# Editing a minibinder against a molluscan protein-disulfide reductase

The target is a protein-disulfide reductase from Mollusca.

Target sequence: MSNKIVEYLGGTVKGNNGSNFVSTESFTGSGKVVGLYFSAHWCPPCRSFTPELARKYTKYKQQYPSFEIVFVSSDRSENDFDSYFSEMPWLALPFNEEGKKNKLMAQFGVRGIPALVILNGETGKVISKDGRADTASETYPTRWKLQ

Starting binder: DEERIYREFLEDLREFLKEEGDEEGLKILEELIKKLADVPYESPKGKRLREKVIKLYYRYVERFFEWMMRKAQ

In silico complex, binder last:
């Protein structure tokens, strides 16, 4: 029996710590929080937000190991995806998973980027559709229920 | 190269507005592009002009995003 995040992302995602693949179950389940980061290399507001999110993510992981981010790319080529993902410290939906990307965008009503959607890591219930704006407030750990 | 990436974005936004036939948006963008050419990228005026372009982008964000996805196919 898989959790809702495994249904959304599949059994593995792309890692960024010397591994090509990470088990989706390893960062999901009870007590976990998953951020879906919709973004692309070609997008100037994304280019501005990603470094800020990366700095906050490094701090978040130290304090709240139950939190993870998965990059969902709208890049037009795998070279652009790889280049952009190399700037990110989190995980990613593989570039060749266009079907899953499209389903996620439709499911969460994502019609523009950057967008950060915060989900309960077991149920897939939306905690916040405004994750990008949430990061501007120091209260986001409480709002996202980070443990 | 942030300036190169930004310039490519400007060309995509311009092409989008031309293809959509959005004369008002295109006029605004063309004026901003002309002003951007007269200032250094990292200048205070350059930054303010780029902020105006980003506001224009957000006015069209859903249509432009859809257009970019179609173009990528």
């Amino acid at each position: 029996m898989s959790n809702k995040i495994v249904e959304y992302l599949g059994g593995t995602v792309k890692g960024n710590n010397g591994s090509n693949f990470v088990s989706t179950e390893s960062f999901t389940g009870s007590g976990k929080v998953v951020g879906l980061y919709f973004s692309a290399h070609w997008c100037p507001p994304c280019r501005s937000f990603t470094p800020e999110l990366a700095r906050k993510y490094t701090k978040y992981k130290q304090q709240y190991p139950s939190f993870e981010i998965v990059f969902v790319s709208s890049d037009r080529s795998e070279n652009d995806f790889d280049s952009y993902f190399s700037e990110m410290p989190w995980l990613a939906l593989p570039f060749n998973e266009e079907g899953k990307k499209n389903k996620l965008m439709a499911q969460f009503g994502v019609r523009g980027i950057p967008a950060l959607v915060i989900l309960n890591g077991e149920t897939g219930k939306v905690i916040s559709k405004d994750g990008r704006a949430d990061t501007a407030s120091e209260t986001y750990p409480t709002r996202w229920k980070l443990q | 190269d942030e300036e190169r990436i930004y310039r490519e974005f400007l060309e995509d936004l311009r092409e989008f507005l031309k293809e959509e036939g959005d004369e008002e948006g295109l006029k605004i963008l063309e004026e901003l592009i002309k002003k951007l050419a007269d200032v250094p990228y990292e200048s205070p005026k350059g930054k303010r002009l780029r902020e105006k372009v980003i506001k224009l982008y957000y006015r069209y964000v859903e249509r432009f995003f859809e257009w970019m996805m179609r173009k990528a196919q």

All structures and changes in binding described here are computed predictions, with no laboratory measurement behind them.

## Round 1

Problem: In the binder's first helix, Ile5 touches the target's His41 and Arg47, and Phe9 its Pro44. In the third helix, Tyr58 meets the target's Pro45 and Arg132, while Phe65 nestles among its Trp42, Ser74, Met105, Arg111, Gly112 and Ile113. What does Ile5Leu/Phe9Trp/Tyr58Arg/Phe65Glu do?

Solution: It ranks far worse than the start and cannot be placed reliably on the target. Burying a charge in the largely nonpolar site around binder position 65 is a plausible cause, though the edits are not separated.

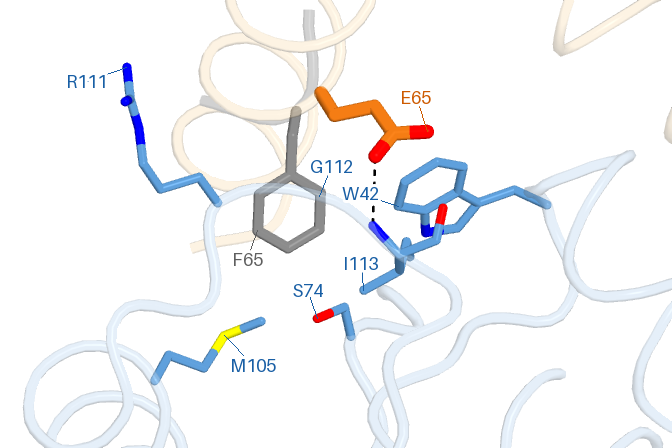
Phe65Glu near the target's Trp42, Met105 and Ile113, with the old side chain gray, the new one orange and target residues blue. These views use one predicted model apiece and draw its polar contacts as dashes; the text goes by what most predictions agree on, which may be fewer bonds.

## Round 2

Problem: At the binder's far end, Met69 rests against the target's Ser74, and Ala72 against its Arg76. How do the larger side chains of Met69Tyr/Ala72Leu fare?

Solution: The modelled interaction gets weaker. Tyr69 reaches the target's Met105 and hydrogen-bonds to its Asn102, and Leu72 stays beside Arg76. However, binder Ile54 loses the target's Pro45 and Met68 loses its Arg76, so the added bulk may shift the helix.

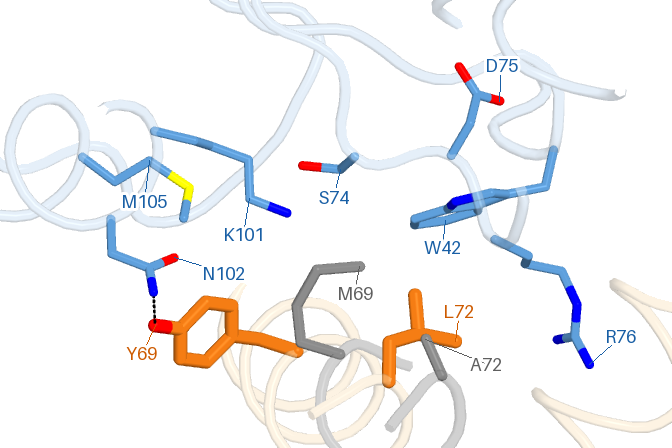
Met69Tyr/Ala72Leu with the target's Ser74, Arg76, Asn102 and Met105.

## Round 3

Problem: Binder Ile5 and Phe9 cover the target's His41, Arg47 and Pro44, and Tyr58 hydrogen-bonds to its Arg132. What follows from Ile5Thr/Phe9Lys/Tyr58Phe?

Solution: This is a much poorer predicted binder, with no dependable placement. Polar side chains may cover the target's histidine and proline poorly, and Phe58 lacks the bonding hydroxyl.

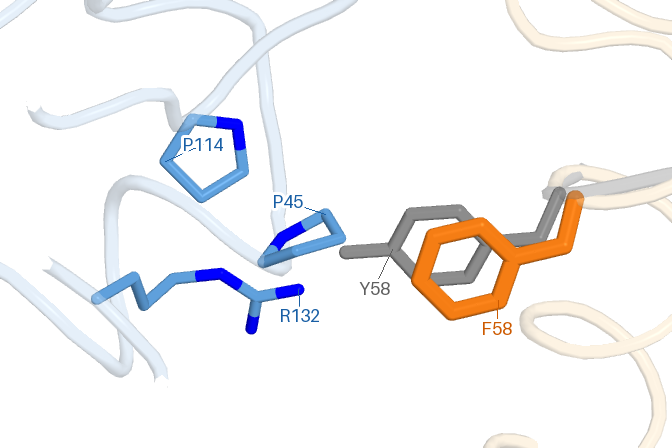
Tyr58Phe, laid onto the earlier design's pose, with the target's Pro45, Pro114 and Arg132.

## Round 4

Problem: Binder Phe9 touches the target's Pro44, Glu62 forms a salt bridge with its Arg111, and Ala72 meets its Arg76. Where does Phe9Tyr/Glu62Asp/Ala72Met rank?

Solution: It ranks far worse. Tyr9 adds contact with the target's Trp42 and Met72 keeps Arg76, but the shorter Asp62 loses the salt bridge. Binder Phe65 and Met68 also let go of the target's Ser74 and Arg76, respectively. As in round 2, bulk at position 72 may unsettle this end.

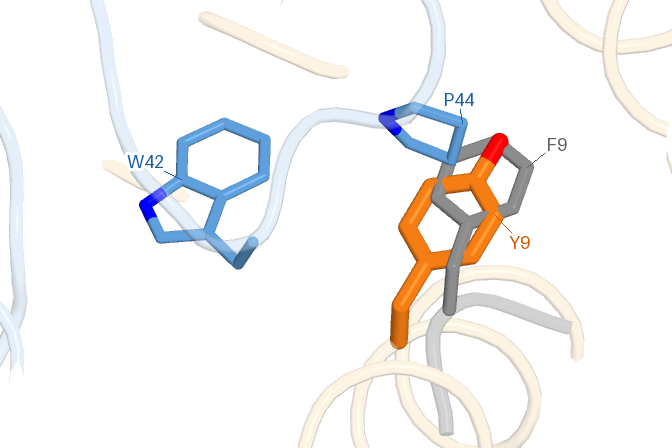
Phe9Tyr beside the target's Trp42 and Pro44.

## Round 5

Problem: Binder Arg4 has no lasting contact, Ile5 touches the target's His41 and Arg47, and Val61 only grazes its Arg111, Gly112 and Ile113. What comes of Arg4Lys/Ile5Leu/Val61Phe?

Solution: The design ranks better and becomes the current lead. Lys4 stays clear of the target and Leu5 keeps His41, while Phe61 settles against the target's Gly112 and Ile113. Glycine leaves backbone exposed for a flat ring to cover, making Phe61 a likely, though unproven, contributor.

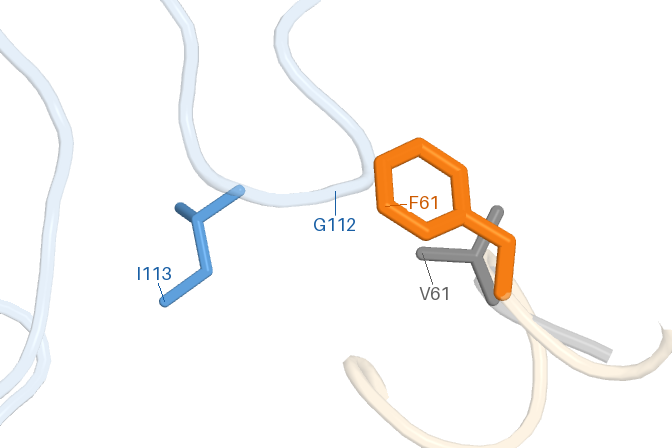
Val61Phe with the target's Gly112 and Ile113.

## Round 6

Problem: Binder Tyr6 lies against the target's Pro44, and Ile54 against both Pro44 and Pro45. How does Tyr6Leu/Ile54Asn compare with the current lead?

Solution: The modelled interaction gets stronger, and both edits carry forward. Leu6 makes no regular contact, Asn54 keeps only the target's Pro45, and binder Tyr57 now reaches its Cys43. Less crowding around the prolines may help, but the contacts do not clearly explain the gain.

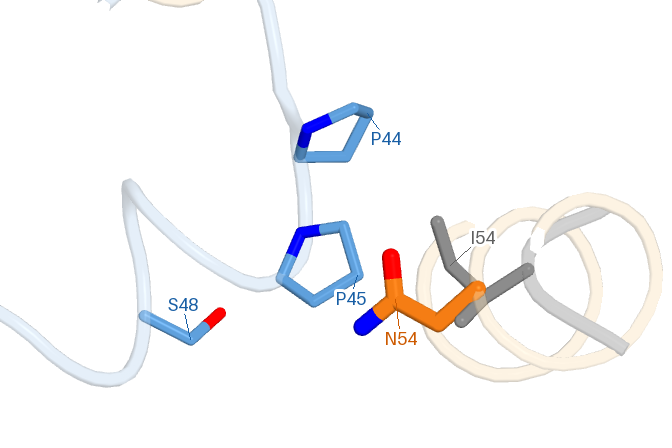
Ile54Asn near the target's Pro44, Pro45 and Ser48.

## Round 7

Problem: Binder Glu2 pairs with the target's Arg47, Phe61 and Phe65 cover its Gly112 and Ile113, and Lys71 sits near its like-charged Arg76. What happens with Glu2Asp/Phe61Thr/Phe65Asp/Lys71Phe?

Solution: Predicted binding is far poorer. Asp2 keeps the salt bridge, Phe71 skims Arg76, and Thr61 hydrogen-bonds to the target's Arg111 backbone. But Asp65 retains only the target's Trp42, and binder Tyr57 loses its bond to the Ile113 backbone. Removing both central rings probably leaves nonpolar surface uncovered.

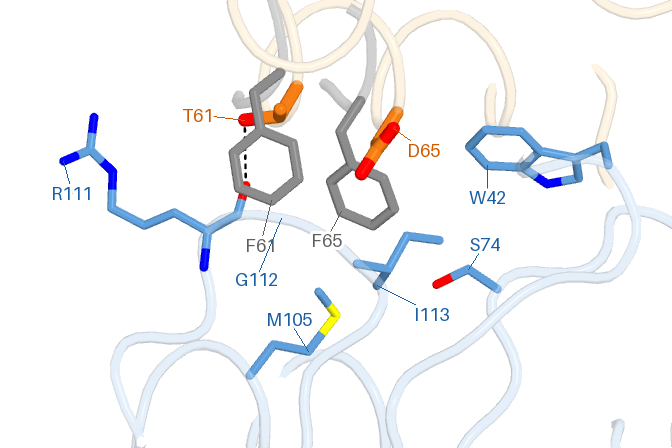
Phe61Thr/Phe65Asp with the target's Trp42, Arg111, Gly112 and Ile113.

## Round 8

Problem: Binder Asp12 pairs with the target's Arg76, Tyr58 bonds to its Arg132, and Phe65 fills the site between its Trp42 and Ile113. What is the effect of Asp12Tyr/Tyr58Glu/Phe65Asp?

Solution: The variant ranks far worse, and its position on the target is uncertain. Despite the target's nearby arginines, acids seem poor substitutes for these rings, probably because burying a carboxylate strips away its water. Tyr12 also cannot form a salt bridge.

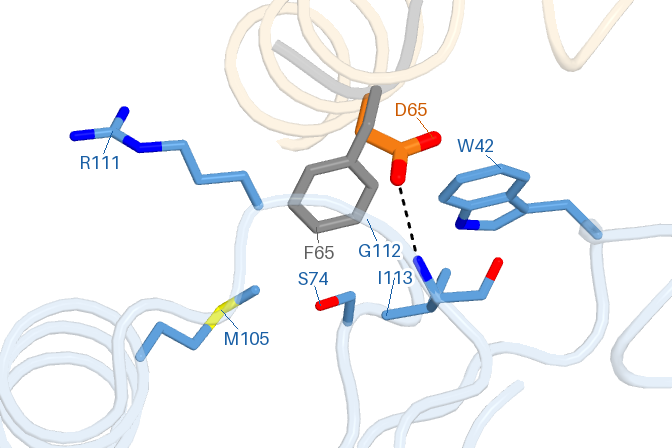
Phe65Asp among the target's Trp42, Ser74, Met105 and Ile113.

## Round 9

Problem: Binder Leu5 now touches the target's His41 and Arg47, Tyr57 hydrogen-bonds to its Ile113 backbone, and Glu62 pairs with its Arg111. How does Leu5Arg/Tyr57Phe/Glu62Ile perform?

Solution: The modelled interaction gets much weaker, and no trustworthy arrangement emerges. Phe57 cannot make the backbone bond, Ile62 cannot pair charges, and Arg5 may repel the target's Arg47. Any of these could contribute.

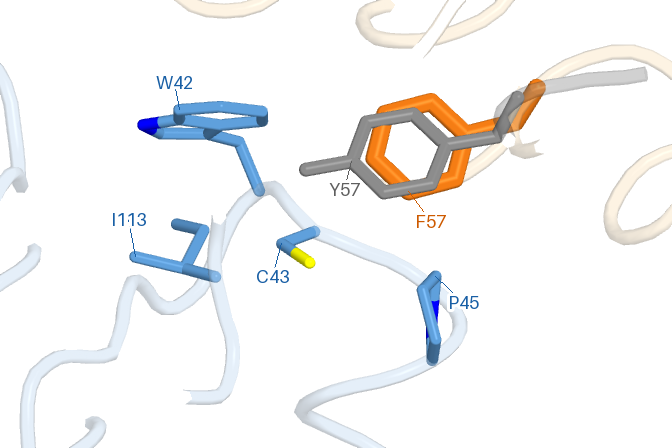
Tyr57Phe with the target's Trp42, Cys43, Pro45 and Ile113.

## Round 10

Problem: Binder Tyr58 contacts the target's Pro45 and Arg132, and Glu62 its Arg111. What do the positive charges of Tyr58Arg/Glu62Lys bring?

Solution: They give a far poorer predicted binder. Arg58 holds no consistent contact, and Lys62 touches Arg111 without a salt bridge. Repulsion from the target's arginines and lost cover over Pro45 are both plausible reasons.

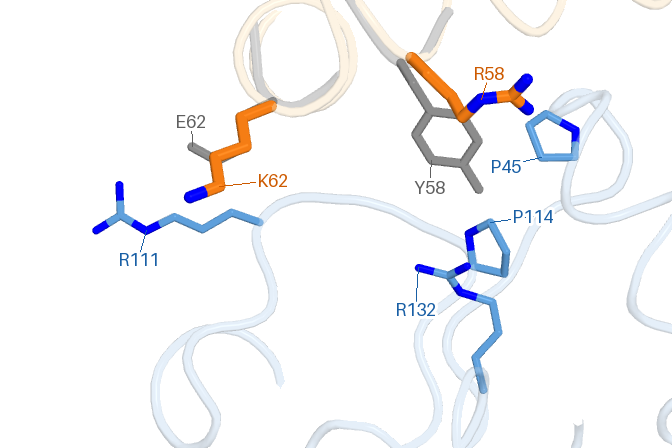
Tyr58Arg/Glu62Lys near the target's Pro45, Arg111 and Arg132.

## Round 11

Problem: Binder Phe9 meets the target's Pro44, Tyr58 its Pro45 and Arg132, and both Phe65 and Met68 its Trp42. How does Phe9Leu/Tyr58Leu/Phe65Tyr/Met68Phe rank?

Solution: It ranks far worse, despite new contacts. Leu9 reaches the target's Trp42, Phe68 its Arg76, and Tyr65 hydrogen-bonds to its Ser74. Meanwhile, Leu58 loses the bond to Arg132, and binder Met69 leaves Ser74. Losing the rings over the target's prolines may outweigh the gains.

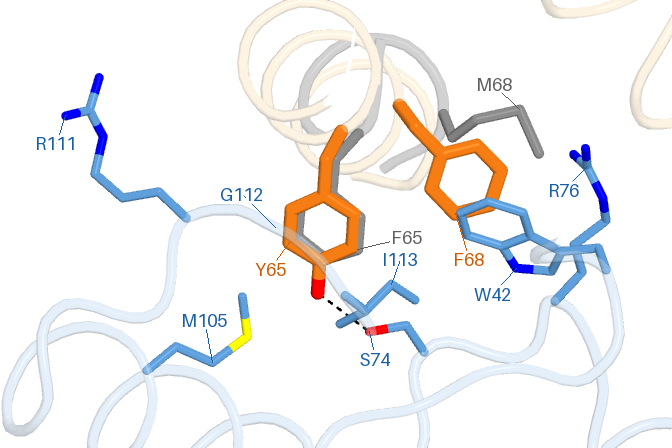
Phe65Tyr/Met68Phe with the target's Trp42, Ser74 and Arg76.

## Round 12

Problem: Binder Glu2 pairs with the target's Arg47, Phe65 spans its Trp42, Ser74 and Met105, and Met68 touches Trp42. What does Glu2Gln/Phe65Met/Met68Tyr change?

Solution: The modelled interaction gets weaker. Tyr68 hydrogen-bonds to the target's Arg76, but Gln2 loses the salt bridge and Met65 misses Ser74 and Met105. Methionine is nonpolar, yet probably fills this broad site less well than a ring.

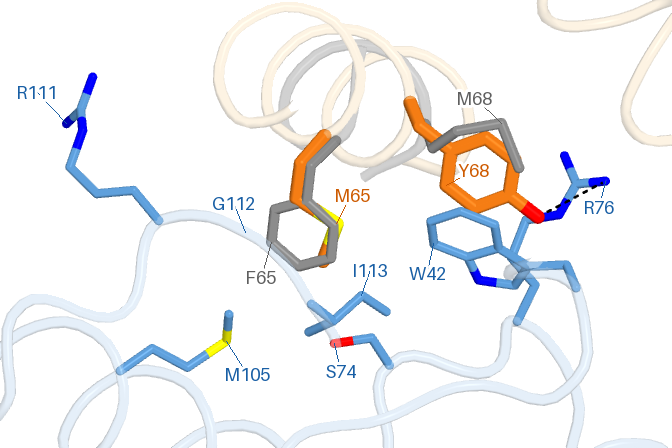
Phe65Met/Met68Tyr near the target's Trp42, Ser74, Arg76 and Met105.

## Round 13

Problem: Binder Glu2 pairs with the target's Arg47, while Tyr57 touches its Cys43 and Pro45 and bonds to its Ile113 backbone. What results from Glu2Tyr/Tyr57Val?

Solution: The design ranks far worse. Tyr2 lies against the target's His41 and Arg47 and hydrogen-bonds to its Glu87, but Val57 keeps only Pro45. Binder Phe65 also loses the target's Ser74 and Met105, suggesting that Tyr57 helps position the helix.

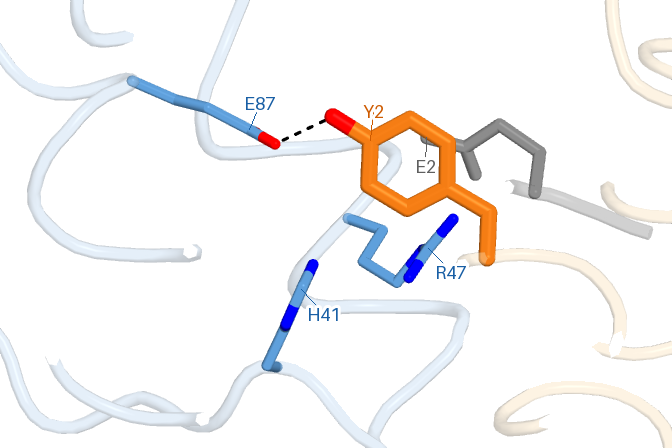
Glu2Tyr with the target's His41, Arg47 and Glu87.

## Round 14

Problem: Binder Glu2 and Leu5 meet the target's Arg47, Asp12 its Arg76, and Tyr57 its Ile113 backbone. How does the chemically conservative Glu2Asp/Leu5Phe/Asp12Glu/Tyr57Phe fare?

Solution: It is a much poorer predicted binder. The first three edits preserve their contacts, but Phe57 has no hydroxyl, and binder Tyr58 takes over the backbone bond. That swap may displace the helix, since binder Glu62 and Phe65 both lose the target's Arg111.

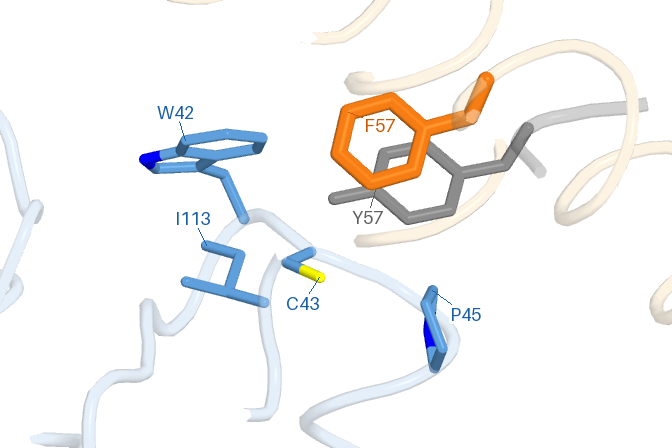
Tyr57Phe beside the target's Trp42, Cys43, Pro45 and Ile113.

## Round 15

Problem: Binder Tyr57 and Tyr58 both touch the target's Pro45, Glu2 pairs with its Arg47, and Lys71 lies near its Arg76. Where does Glu2Asp/Tyr57Leu/Tyr58Ala/Lys71Leu land?

Solution: It ranks far worse, without a credible bound arrangement. Losing both tyrosines, with their rings and hydrogen bonds, probably costs more than removing the lysine's charge could repay.

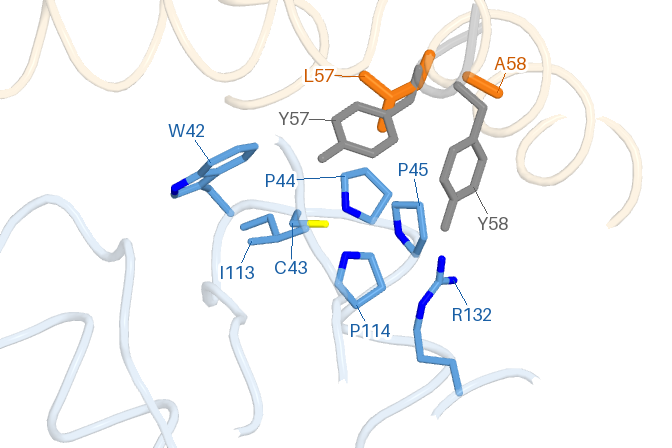
Tyr57Leu/Tyr58Ala, laid onto the earlier design's pose, with the target's Pro45, Ile113 and Arg132.

## Round 16

Problem: Binder Asp1 has no regular partner, Leu5 touches the target's His41 and Arg47, Phe65 sits by its Trp42 and Ser74, and Lys71 is near its Arg76. What does Asp1Ser/Leu5Ile/Phe65Tyr/Lys71Tyr do?

Solution: The modelled interaction gets stronger, making this the current lead. Ser1 and Tyr71 stay off the target, and Ile5 keeps the same partners. Tyr65 gives up the target's Arg111 but hydrogen-bonds to Ser74, and binder Phe64 gains Trp42. The new bond and reduced repulsion may both help, although Tyr65 also appeared in the poorly ranked round 11.

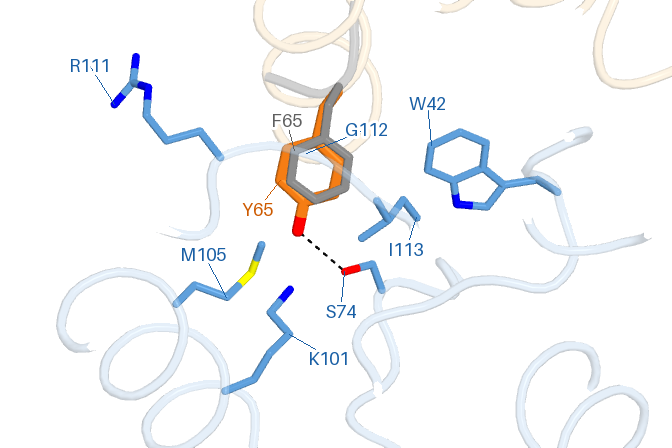
Phe65Tyr with the target's Trp42, Ser74, Met105 and Ile113.

## Round 17

Problem: Binder Glu2 and Glu62 form salt bridges with the target's Arg47 and Arg111, respectively. What happens under Glu2Arg/Glu62Ser?

Solution: The ranking is about the same, so the current lead stands. Arg2 only brushes Arg47 and Ser62 still touches Arg111, while binder Phe9 gains the target's Trp42 and Val53 its Pro44. The salt bridges may matter little here, or the new packing may offset their loss.

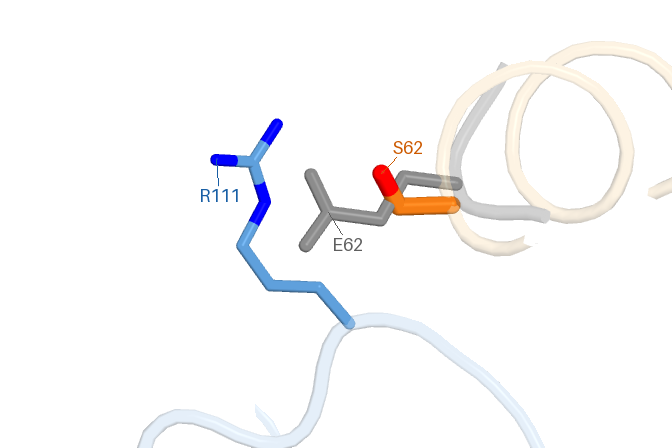
Glu62Ser beside the target's Arg111.

## What the predictions favor

The best design comes from round 16 and ranks far better than the start, with a confidently modelled interface. It carries Asp1Ser/Arg4Lys/Tyr6Leu/Ile54Asn/Val61Phe/Phe65Tyr/Lys71Tyr, and position 5 is back to isoleucine.

Final binder: SEEKILREFLEDLREFLKEEGDEEGLKILEELIKKLADVPYESPKGKRLREKVNKLYYRYFERFYEWMMRYAQ

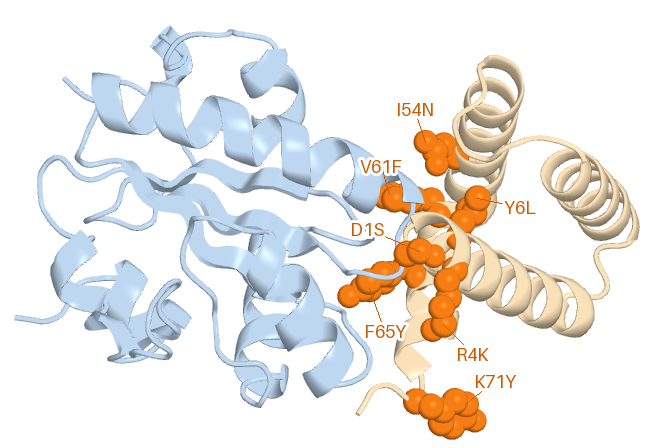
The final complex, with the target pale blue, the binder pale orange and side chains that differ from the start as orange spheres.

Because every round combines edits, lessons about single positions are inferences. The predictions favor an aromatic face on the binder's third helix. Tyr57 covers the target's Trp42, Cys43 and Pro45 and bonds to its Ile113 backbone. Tyr58 lies against the target's Pro45, though its bond to Arg132 is absent from the final model. Every variant replacing either tyrosine ranks far worse. Phe61 suits the target's Gly112 and Ile113, and position 65 favors phenylalanine or tyrosine, whose hydroxyl can reach the target's Ser74.

Around this core, the models favor binder Ile5 or Leu5 against the target's His41, Phe9 over its Pro44, and Met68, Met69 and a small Ala72 near its Trp42 and Arg76. Acids at binder positions 2, 12 and 62 complement the target's arginines, but those at 2 and 62 appear replaceable.

The predictions argue against charges at binder positions 58 and 65, removing the hydroxyl of Tyr57, and trading central rings for extra contacts at the edges.